The site on this target, a beta-lactamase-inhibitor-like PepSY-like domain-containing protein from a Chitinophagaceae bacterium, mixes two kinds of chemistry. Its strands display aromatic and aliphatic side chains close to acidic and basic ones, so a binder must cover greasy surface while accommodating charges of both signs. The binder here is a helical minibinder of 68 residues. All structures and effects on binding are computed from models of the complex, not measured.

Target sequence: MATVALTVSAFAADVNKVSYRAIKHFTAEFKAAENVKWEVKEQFTRARFMYDGIPMEIYYSTDGELIGTSRLVQFESLPTRALVSLKERYKGYDFAEVIYFEHAQEGTHFYITAIKDGIKKVLKVDTEGSVSVFTKY

Starting binder sequence: MEEIRKWLDAFSRVLRAMNRSNRADPDALELTYYIFLALFRWAGGLSDEEAEELEDEMEELFKRFLEQ

Modelled complex:
């Protein structure tokens, strides 16, 4: 889809097109956010930012309703059951960083990519430590 | 062959599997869409330009899937 021309610097791209509802929520919740970059897409609006040194992303519907947030976390942040399960079931795999995704309605899950022989498996981990295959690529 | 193609193929496969298992309600499909957006953005391996191209293509694929 042809994007509306970005009008300004990397700091403020598309901010003038962001729903007031989204801006109001964001500024209230993330008062100390730094390096905020807004992107308005046909299906969603996203802010990428730094909060206390941690890079984060937040997604809003086009109407400005909160969808969810995501960030990286350390491997050791996974539930204990998942750590044990991964070391046993995926022996010999390399692991990428863990993605923490918090959905406003469906809750929090972790996603980690396990890599072996060029095949990448995205594993879904719930907060109780259950591990399942989400997809391969 | 390209990384973009691999991500699009993975997304399409998940959507079709959800549909075949009768788990393709609109909220579940939308959640899947946002999960994929987060996955490739954090996973690396794509330039900013490649990530934008992938997002555009995923958006089109998602819209067509919802219209069926």
């Amino acid at each position: 889809m042809a994007t509306v021309a970005l009008t300004v610097s990397a700091f403020a791209a598309d901010v003038n097109k962001v729903s007031y509802r989204a801006i109001k929520h964001f500024t209230a919740e993330f008062k100390a956010a730094e390096n905020v970059k807004w992107e308005v897409k046909e299906q969603f609006t996203r802010a990428r930012f730094m909060y206390d040194g941690i890079p984060m992303e937040i997604y809003y519907s086009t109407d400005g309703e909160l969808i969810g947030t995501s960030r990286l976390v350390q491997f050791e942040s996974l539930p204990t059951r998942a750590l044990v399960s991964l070391k046993e079931r995926y022996k010999g795999y390399d692991f990428a960083e863990v993605i923490y995704f918090e959905h406003a309605q469906e809750g929090t899950h972790f996603y980690i990519t396990a890599i072996k022989d060029g095949i990448k498996k995205v594993l879904k981990v719930d907060t109780e430590g259950s591990v399942s295959v989400f997809t391969k690529y | 062959m390209e990384e973009i193609r691999k991500w699009l193929d993975a997304f399409s496969r998940v959507l079709r599997a959800m549909n075949r298992s009768n788990r393709a309600d609109p909220d579940a499909l939308e959640l899947t869409y946002y999960i994929f957006l987060a996955l490739f953005r954090w996973a690396g391996g794509l330039s900013d330009e490649e990530a934008e191209e992938l997002e555009d293509e995923m958006e089109e694929l998602f819209k067509r899937f919802l219209e069926q």

Each mutant of the binder is compared with the parent sequence, the best design up to that point.

If Glu60Ala is introduced into helix 3, predicted binding stays about the same. The glutamate lies near the target's Glu42, whereas alanine makes no consistent contact. Removing this pairing of like charges brings no evident benefit, and the parent sequence is retained.

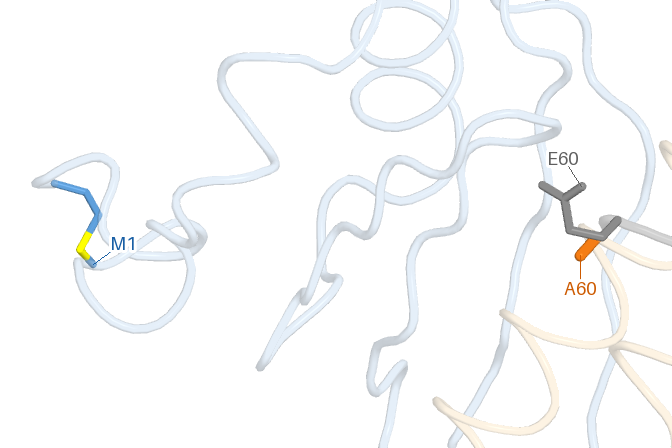
Glu60Ala and target Met1, with the old side chain in gray, the new one in orange and the target in blue. Only one of the repeated predictions is pictured each time, with dashes for its possible hydrogen bonds; a bond that most other predictions lack is treated as absent in the text.

The Glu55Tyr mutant, also altered in helix 3, is predicted to bind about as well as the parent sequence. Salt bridges to target Lys41 and Arg46 give way to a tyrosine resting against Arg46. That packing may offset the lost charge pairs, but the mutation is not adopted.

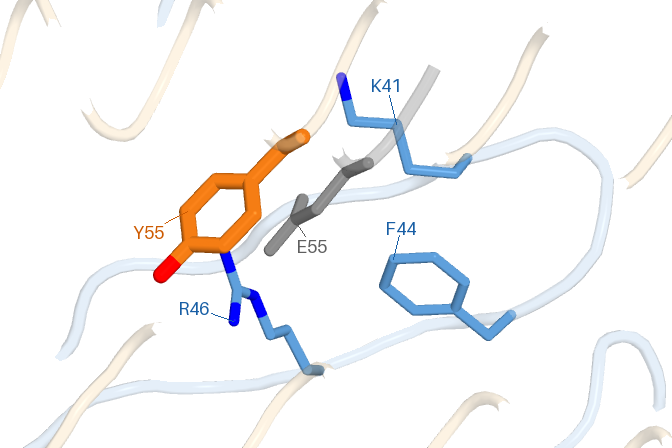
Glu55Tyr with target Lys41, Phe44 and Arg46.

For Trp7Val together with Glu55Tyr, the model expects binding to fall. Tyr55 again lies against target Arg46, and Val7 in helix 1 still reaches target Tyr137. Since Glu55Tyr alone is neutral, the loss points to Trp7Val, probably because valine offers the tyrosine much less surface than an indole ring does. The pair is discarded.

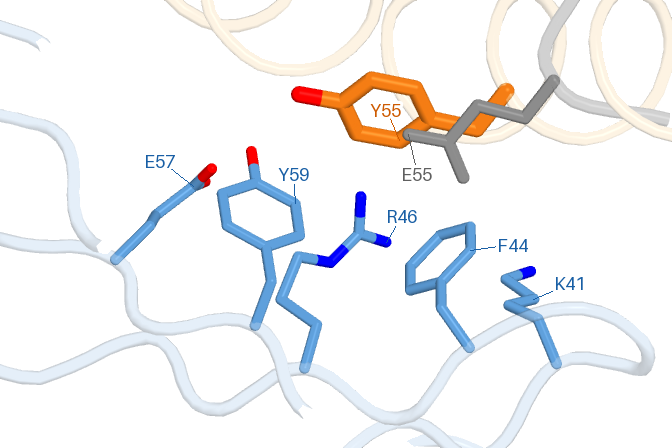
Glu55Tyr in the double mutant, with target Lys41, Phe44, Arg46, Glu57 and Tyr59.

With Leu37Phe in helix 2 and Glu52Asp in helix 3, computed binding is essentially unchanged. Phenylalanine meets the same target rings as leucine, Phe44 and Tyr59. The shorter Asp52 loses the salt bridge to target Lys41 and remains near the like charge of Glu39. The combination is tolerated but not kept.

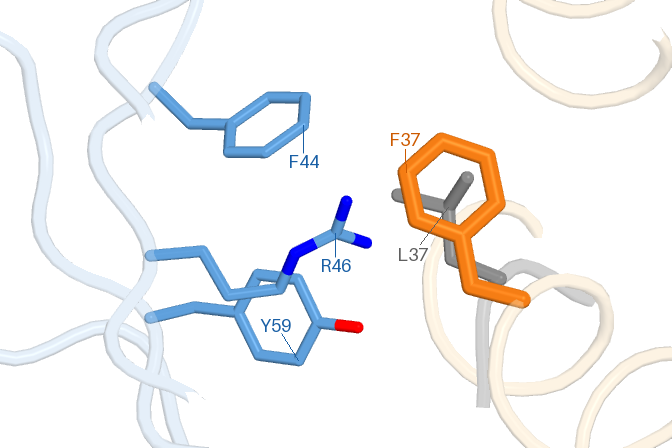
Leu37Phe with target Phe44, Arg46 and Tyr59.

Ala38Lys, in helix 2, is expected to leave the binder less able to bind. Alanine sits against target Phe101, while lysine extends to Ile99, hydrogen-bonds to Ser70 and forms a salt bridge with Glu57. However, binder Tyr34 loses its hydrogen bond to the backbone of target Gln43, and binder Leu37 leaves target Tyr59. The long, charged side chain may disturb how the helix sits, and alanine stays.

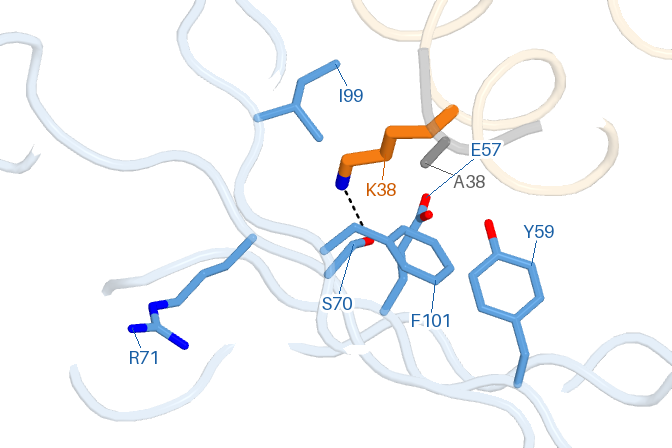
Ala38Lys with target Glu57, Tyr59, Ser70, Ile99 and Phe101.

For Glu30Gln in helix 2, the model expects binding to rise. The glutamate has no stable partner, and glutamine only grazes target Gln43, while some hydrophobic contacts along the helix drop away. The contacts do not explain the gain, although shedding an unpaired charge at the edge of the interface could help. This mutant becomes the parent sequence.

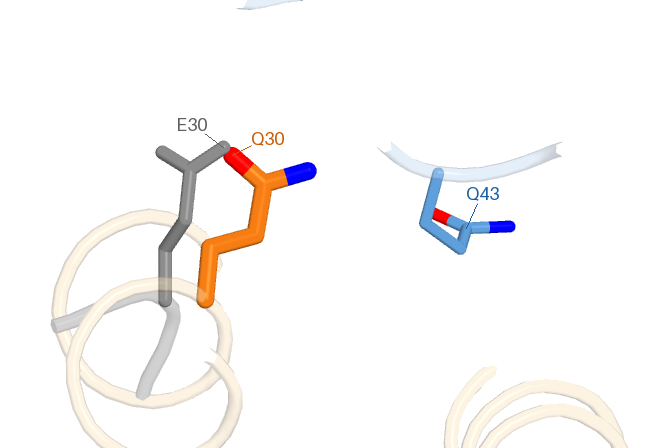
Glu30Gln with target Gln43.

If Tyr34Gln is then introduced into helix 2, binding is predicted to weaken. Tyrosine touches target Phe44, Ile67 and Phe101; glutamine keeps the last two and exchanges Phe44 for Tyr59. The hydrogen bond from binder Trp42 to target Ser70 also disappears. A flexible amide is plausibly a poor substitute for a ring among these nonpolar residues, and tyrosine is retained.

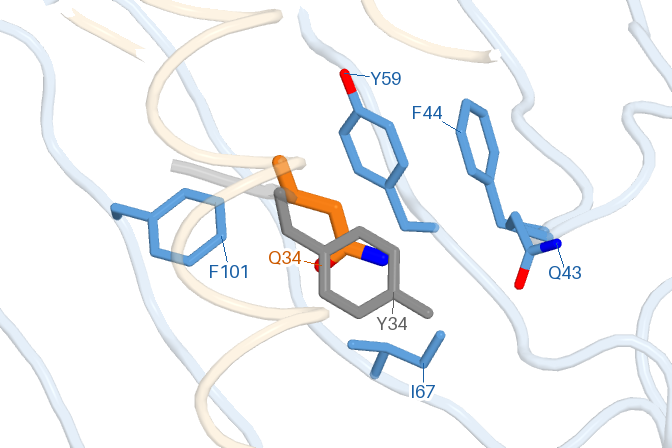
Tyr34Gln with target Gln43, Phe44, Tyr59, Ile67 and Phe101.

The Leu39Asp mutant is predicted to be far less able to bind. Leucine, in helix 2, nestles against target Tyr111, Val122 and Phe134, but with aspartate the model finds no reliable placement for the binder. No new contacts can therefore be described. The likely cause is the cost of stripping water from a carboxylate on a hydrophobic patch, and the mutation is rejected.

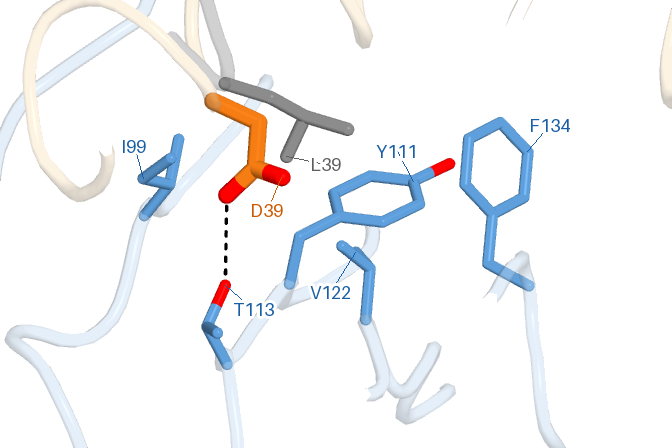
Leu39Asp with target Ile99, Tyr111, Thr113, Val122 and Phe134.

For Glu3Leu in helix 1, predicted binding improves. The binder gives up a salt bridge to target Lys120, and the leucine joins binder Lys6 and Trp7 around target Tyr137. In helix 2, Ile35 and Leu37 regain target Phe101 and Tyr59, respectively. Covering the tyrosine appears to be worth more than the charge pair, and Glu3Leu joins Glu30Gln in the parent sequence.

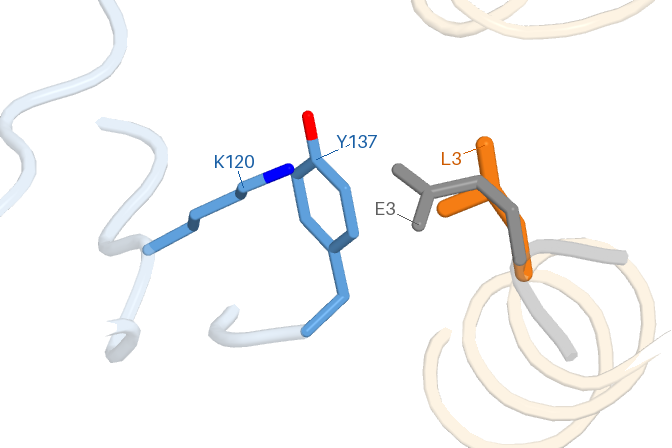
Glu3Leu with target Lys120 and Tyr137.

If Leu37Phe and Arg41Lys are introduced together into helix 2, binding is predicted to weaken sharply. Phe37 keeps target Phe44 but trades Tyr59 for Arg46, and Lys41, like the arginine it replaces, lies near target Arg46 and Arg48. Binder Trp42 also loses its packing against target Ser70. The earlier tolerance of Leu37Phe casts suspicion on Arg41Lys, but neither mutation is tested alone, and the contacts hardly account for so large a loss. Neither is kept.

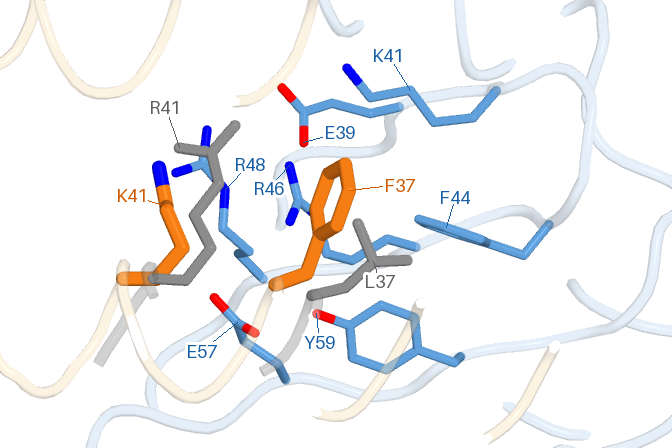
Arg41Lys and Leu37Phe with target Phe44, Arg46, Arg48 and Tyr59.

The mutant carrying Glu55Asp and Glu59Ser in helix 3 is expected to be better able to bind. Asp55 preserves the salt bridges to target Lys41 and Arg46 and also presses against Lys41, though it sits near target Glu39. Ser59 hydrogen-bonds to target Gln43, including through a backbone group, and removes an acid from beside target Glu42. Short polar side chains seem to suit these loop and strand residues, but the two contributions cannot be separated. Both enter the parent sequence.

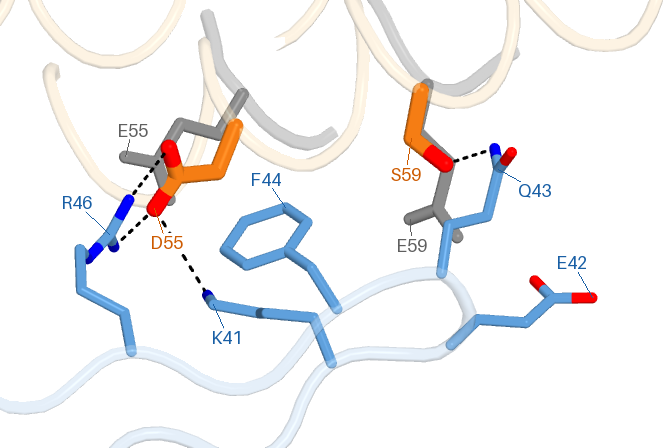
Glu55Asp and Glu59Ser with target Lys41, Glu42, Gln43 and Arg46.

For Trp7Arg, the model expects weaker binding. Tryptophan lies against target Tyr137, whereas arginine finds no lasting partner. Binder Leu3 and Lys6 lose Tyr137 as Ala10 and Val14 pick it up, and binder Arg13 loses its hydrogen bond to the backbone of target Lys136. Together with the valine result, this suggests that the large ring holds helix 1 in position, and Trp7 remains.

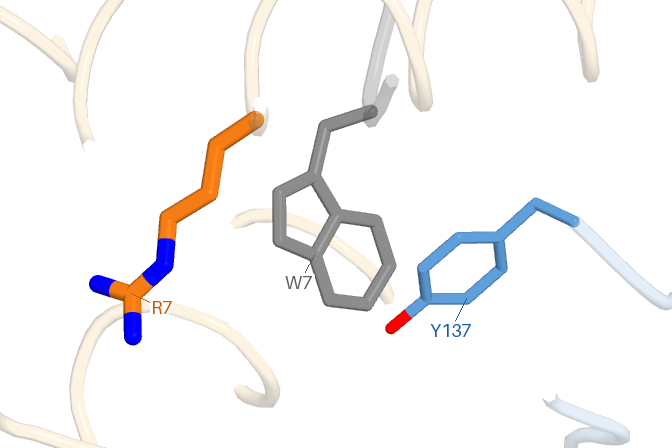
Trp7Arg with target Tyr137.

If Tyr33Phe and Ala38Arg are both introduced into helix 2, predicted binding drops steeply. Phe33 keeps target Phe44 but loses Gln43. Arg38, like lysine before it, leaves target Phe101 to reach Ile99, hydrogen-bond to Ser70 and pair with Glu57, while binder Leu39 loses target Tyr111. The resemblance to Ala38Lys suggests crowding at position 38, although Tyr33Phe may contribute. The pair is set aside.

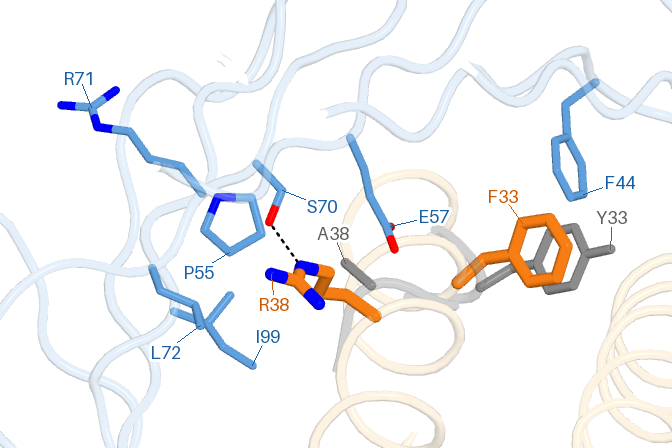
Ala38Arg and Tyr33Phe with target Phe44, Glu57, Ser70 and Ile99.

The Tyr34Leu mutant is predicted to bind less well. In the current parent sequence, tyrosine contacts only target Ile67, and leucine adds Phe44, Tyr59 and Phe101. Its binder neighbors suffer, however, as Leu37 loses target Tyr59 and Leu39 loses target Tyr111. Since glutamine is also unfavorable, a flat ring may matter more here than hydrophobicity alone. The parent sequence stands.

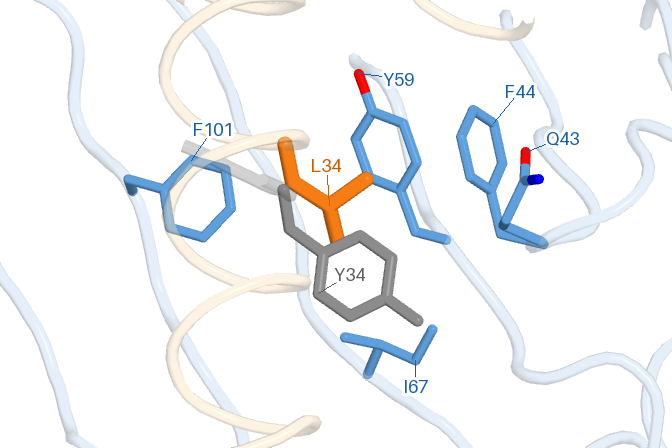
Tyr34Leu with target Phe44, Tyr59, Ile67 and Phe101.

For Asp27Phe with Ala38Arg, both in helix 2, the model expects a large fall in binding. Phe27 reaches target Gln105, where aspartate has no regular partner. Arg38 again engages target Glu57, Ser70 and Ile99, while binder Leu37 loses target Tyr59 and binder Trp42 loses target Met56. Arginine is never tested alone, but every mutant with a long basic residue at position 38 fares poorly despite the new salt bridge. This one is also dropped.

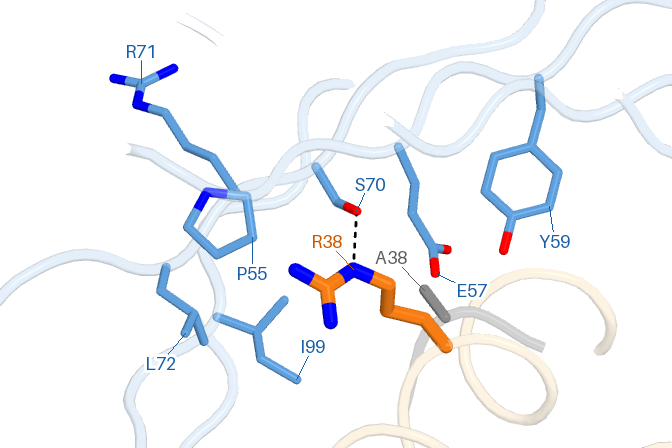
Ala38Arg with target Glu57, Tyr59, Ser70 and Ile99.

If Ile35Val is introduced into helix 2, binding is predicted to stay about the same. Both branched side chains contact target Phe101, Tyr111 and Phe134, so the extra carbon of isoleucine appears dispensable. With nothing gained, isoleucine is kept.

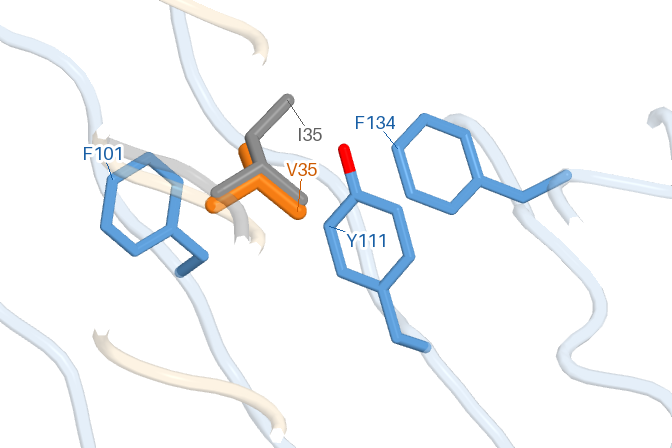
Ile35Val with target Phe101, Tyr111 and Phe134.

The Tyr34His mutant is expected to be about as able to bind as the parent sequence. Histidine rests on target Ile67 just as tyrosine does. Tolerance of this polar ring, unlike glutamine or leucine, supports the inference that the position favors an aromatic shape. The mutation is not carried forward.

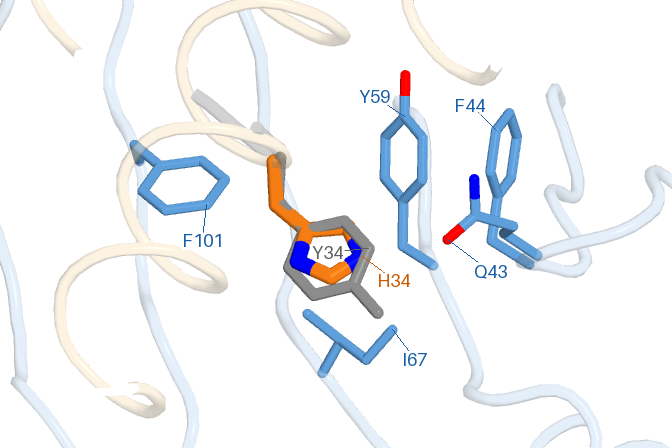
Tyr34His with target Gln43, Phe44, Tyr59, Ile67 and Phe101.

For Trp7His with Asp55Gln, the model expects binding to fall sharply. His7 touches and hydrogen-bonds to target Tyr137, but binder Leu3 loses that residue. Gln55 replaces the salt bridges to target Lys41 and Arg46 with a hydrogen bond to Arg46. Either mutation could be costly, although the neutral Glu55Tyr result shows that losing those bridges need not be. Both are rejected.

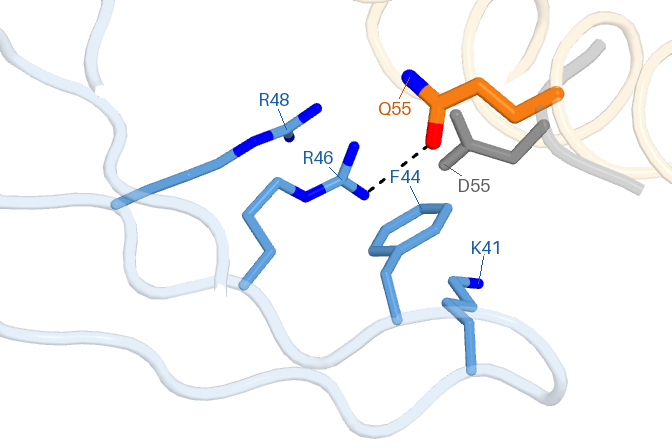
Asp55Gln with target Lys41, Phe44, Arg46 and Arg48.

The best design overall carries Glu3Leu, Glu30Gln, Glu55Asp and Glu59Ser. It is predicted to bind far better than the starting binder, and its interface is modelled with confidence.

Final binder sequence: MELIRKWLDAFSRVLRAMNRSNRADPDALQLTYYIFLALFRWAGGLSDEEAEELDDEMSELFKRFLEQ

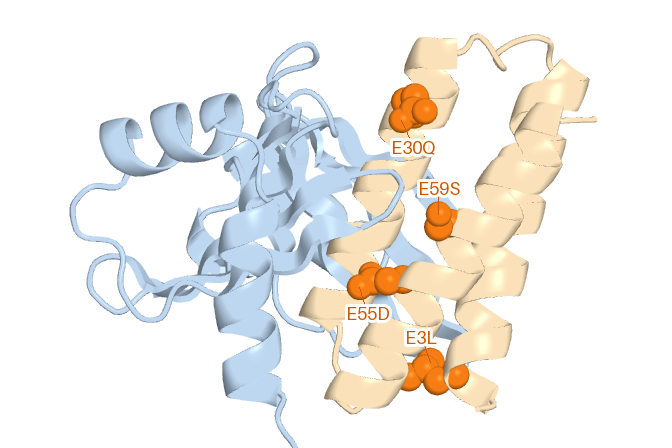
The final complex, with the target in pale blue, the binder in pale orange and the side chains that differ from the start as orange spheres.

The predictions favor a binder whose helix 2 lays nonpolar side chains across the target's strands. That means leucine at position 39 against target Tyr111, Val122 and Phe134, isoleucine or valine at 35, a small alanine at 38 against target Phe101, and a ring such as tyrosine or histidine at 34. Binder Trp42, never mutated, spans a broad patch including target Met56, Leu72 and Ile99. In helix 1, the models prefer leucine at 3 and tryptophan at 7 around target Tyr137. Toward the polar edge they favor neutral glutamine at 30 and the combination of Asp55, paired with target Lys41 and Arg46, and Ser59, bonded to target Gln43.

The predictions argue against an acid at binder position 39, a long basic residue at 38, glutamine or leucine at 34, and replacement of Trp7; less certainly, they favor keeping Arg41. On this target, an added salt bridge or extra contacts appear to be a poor exchange for disturbing the hydrophobic fit.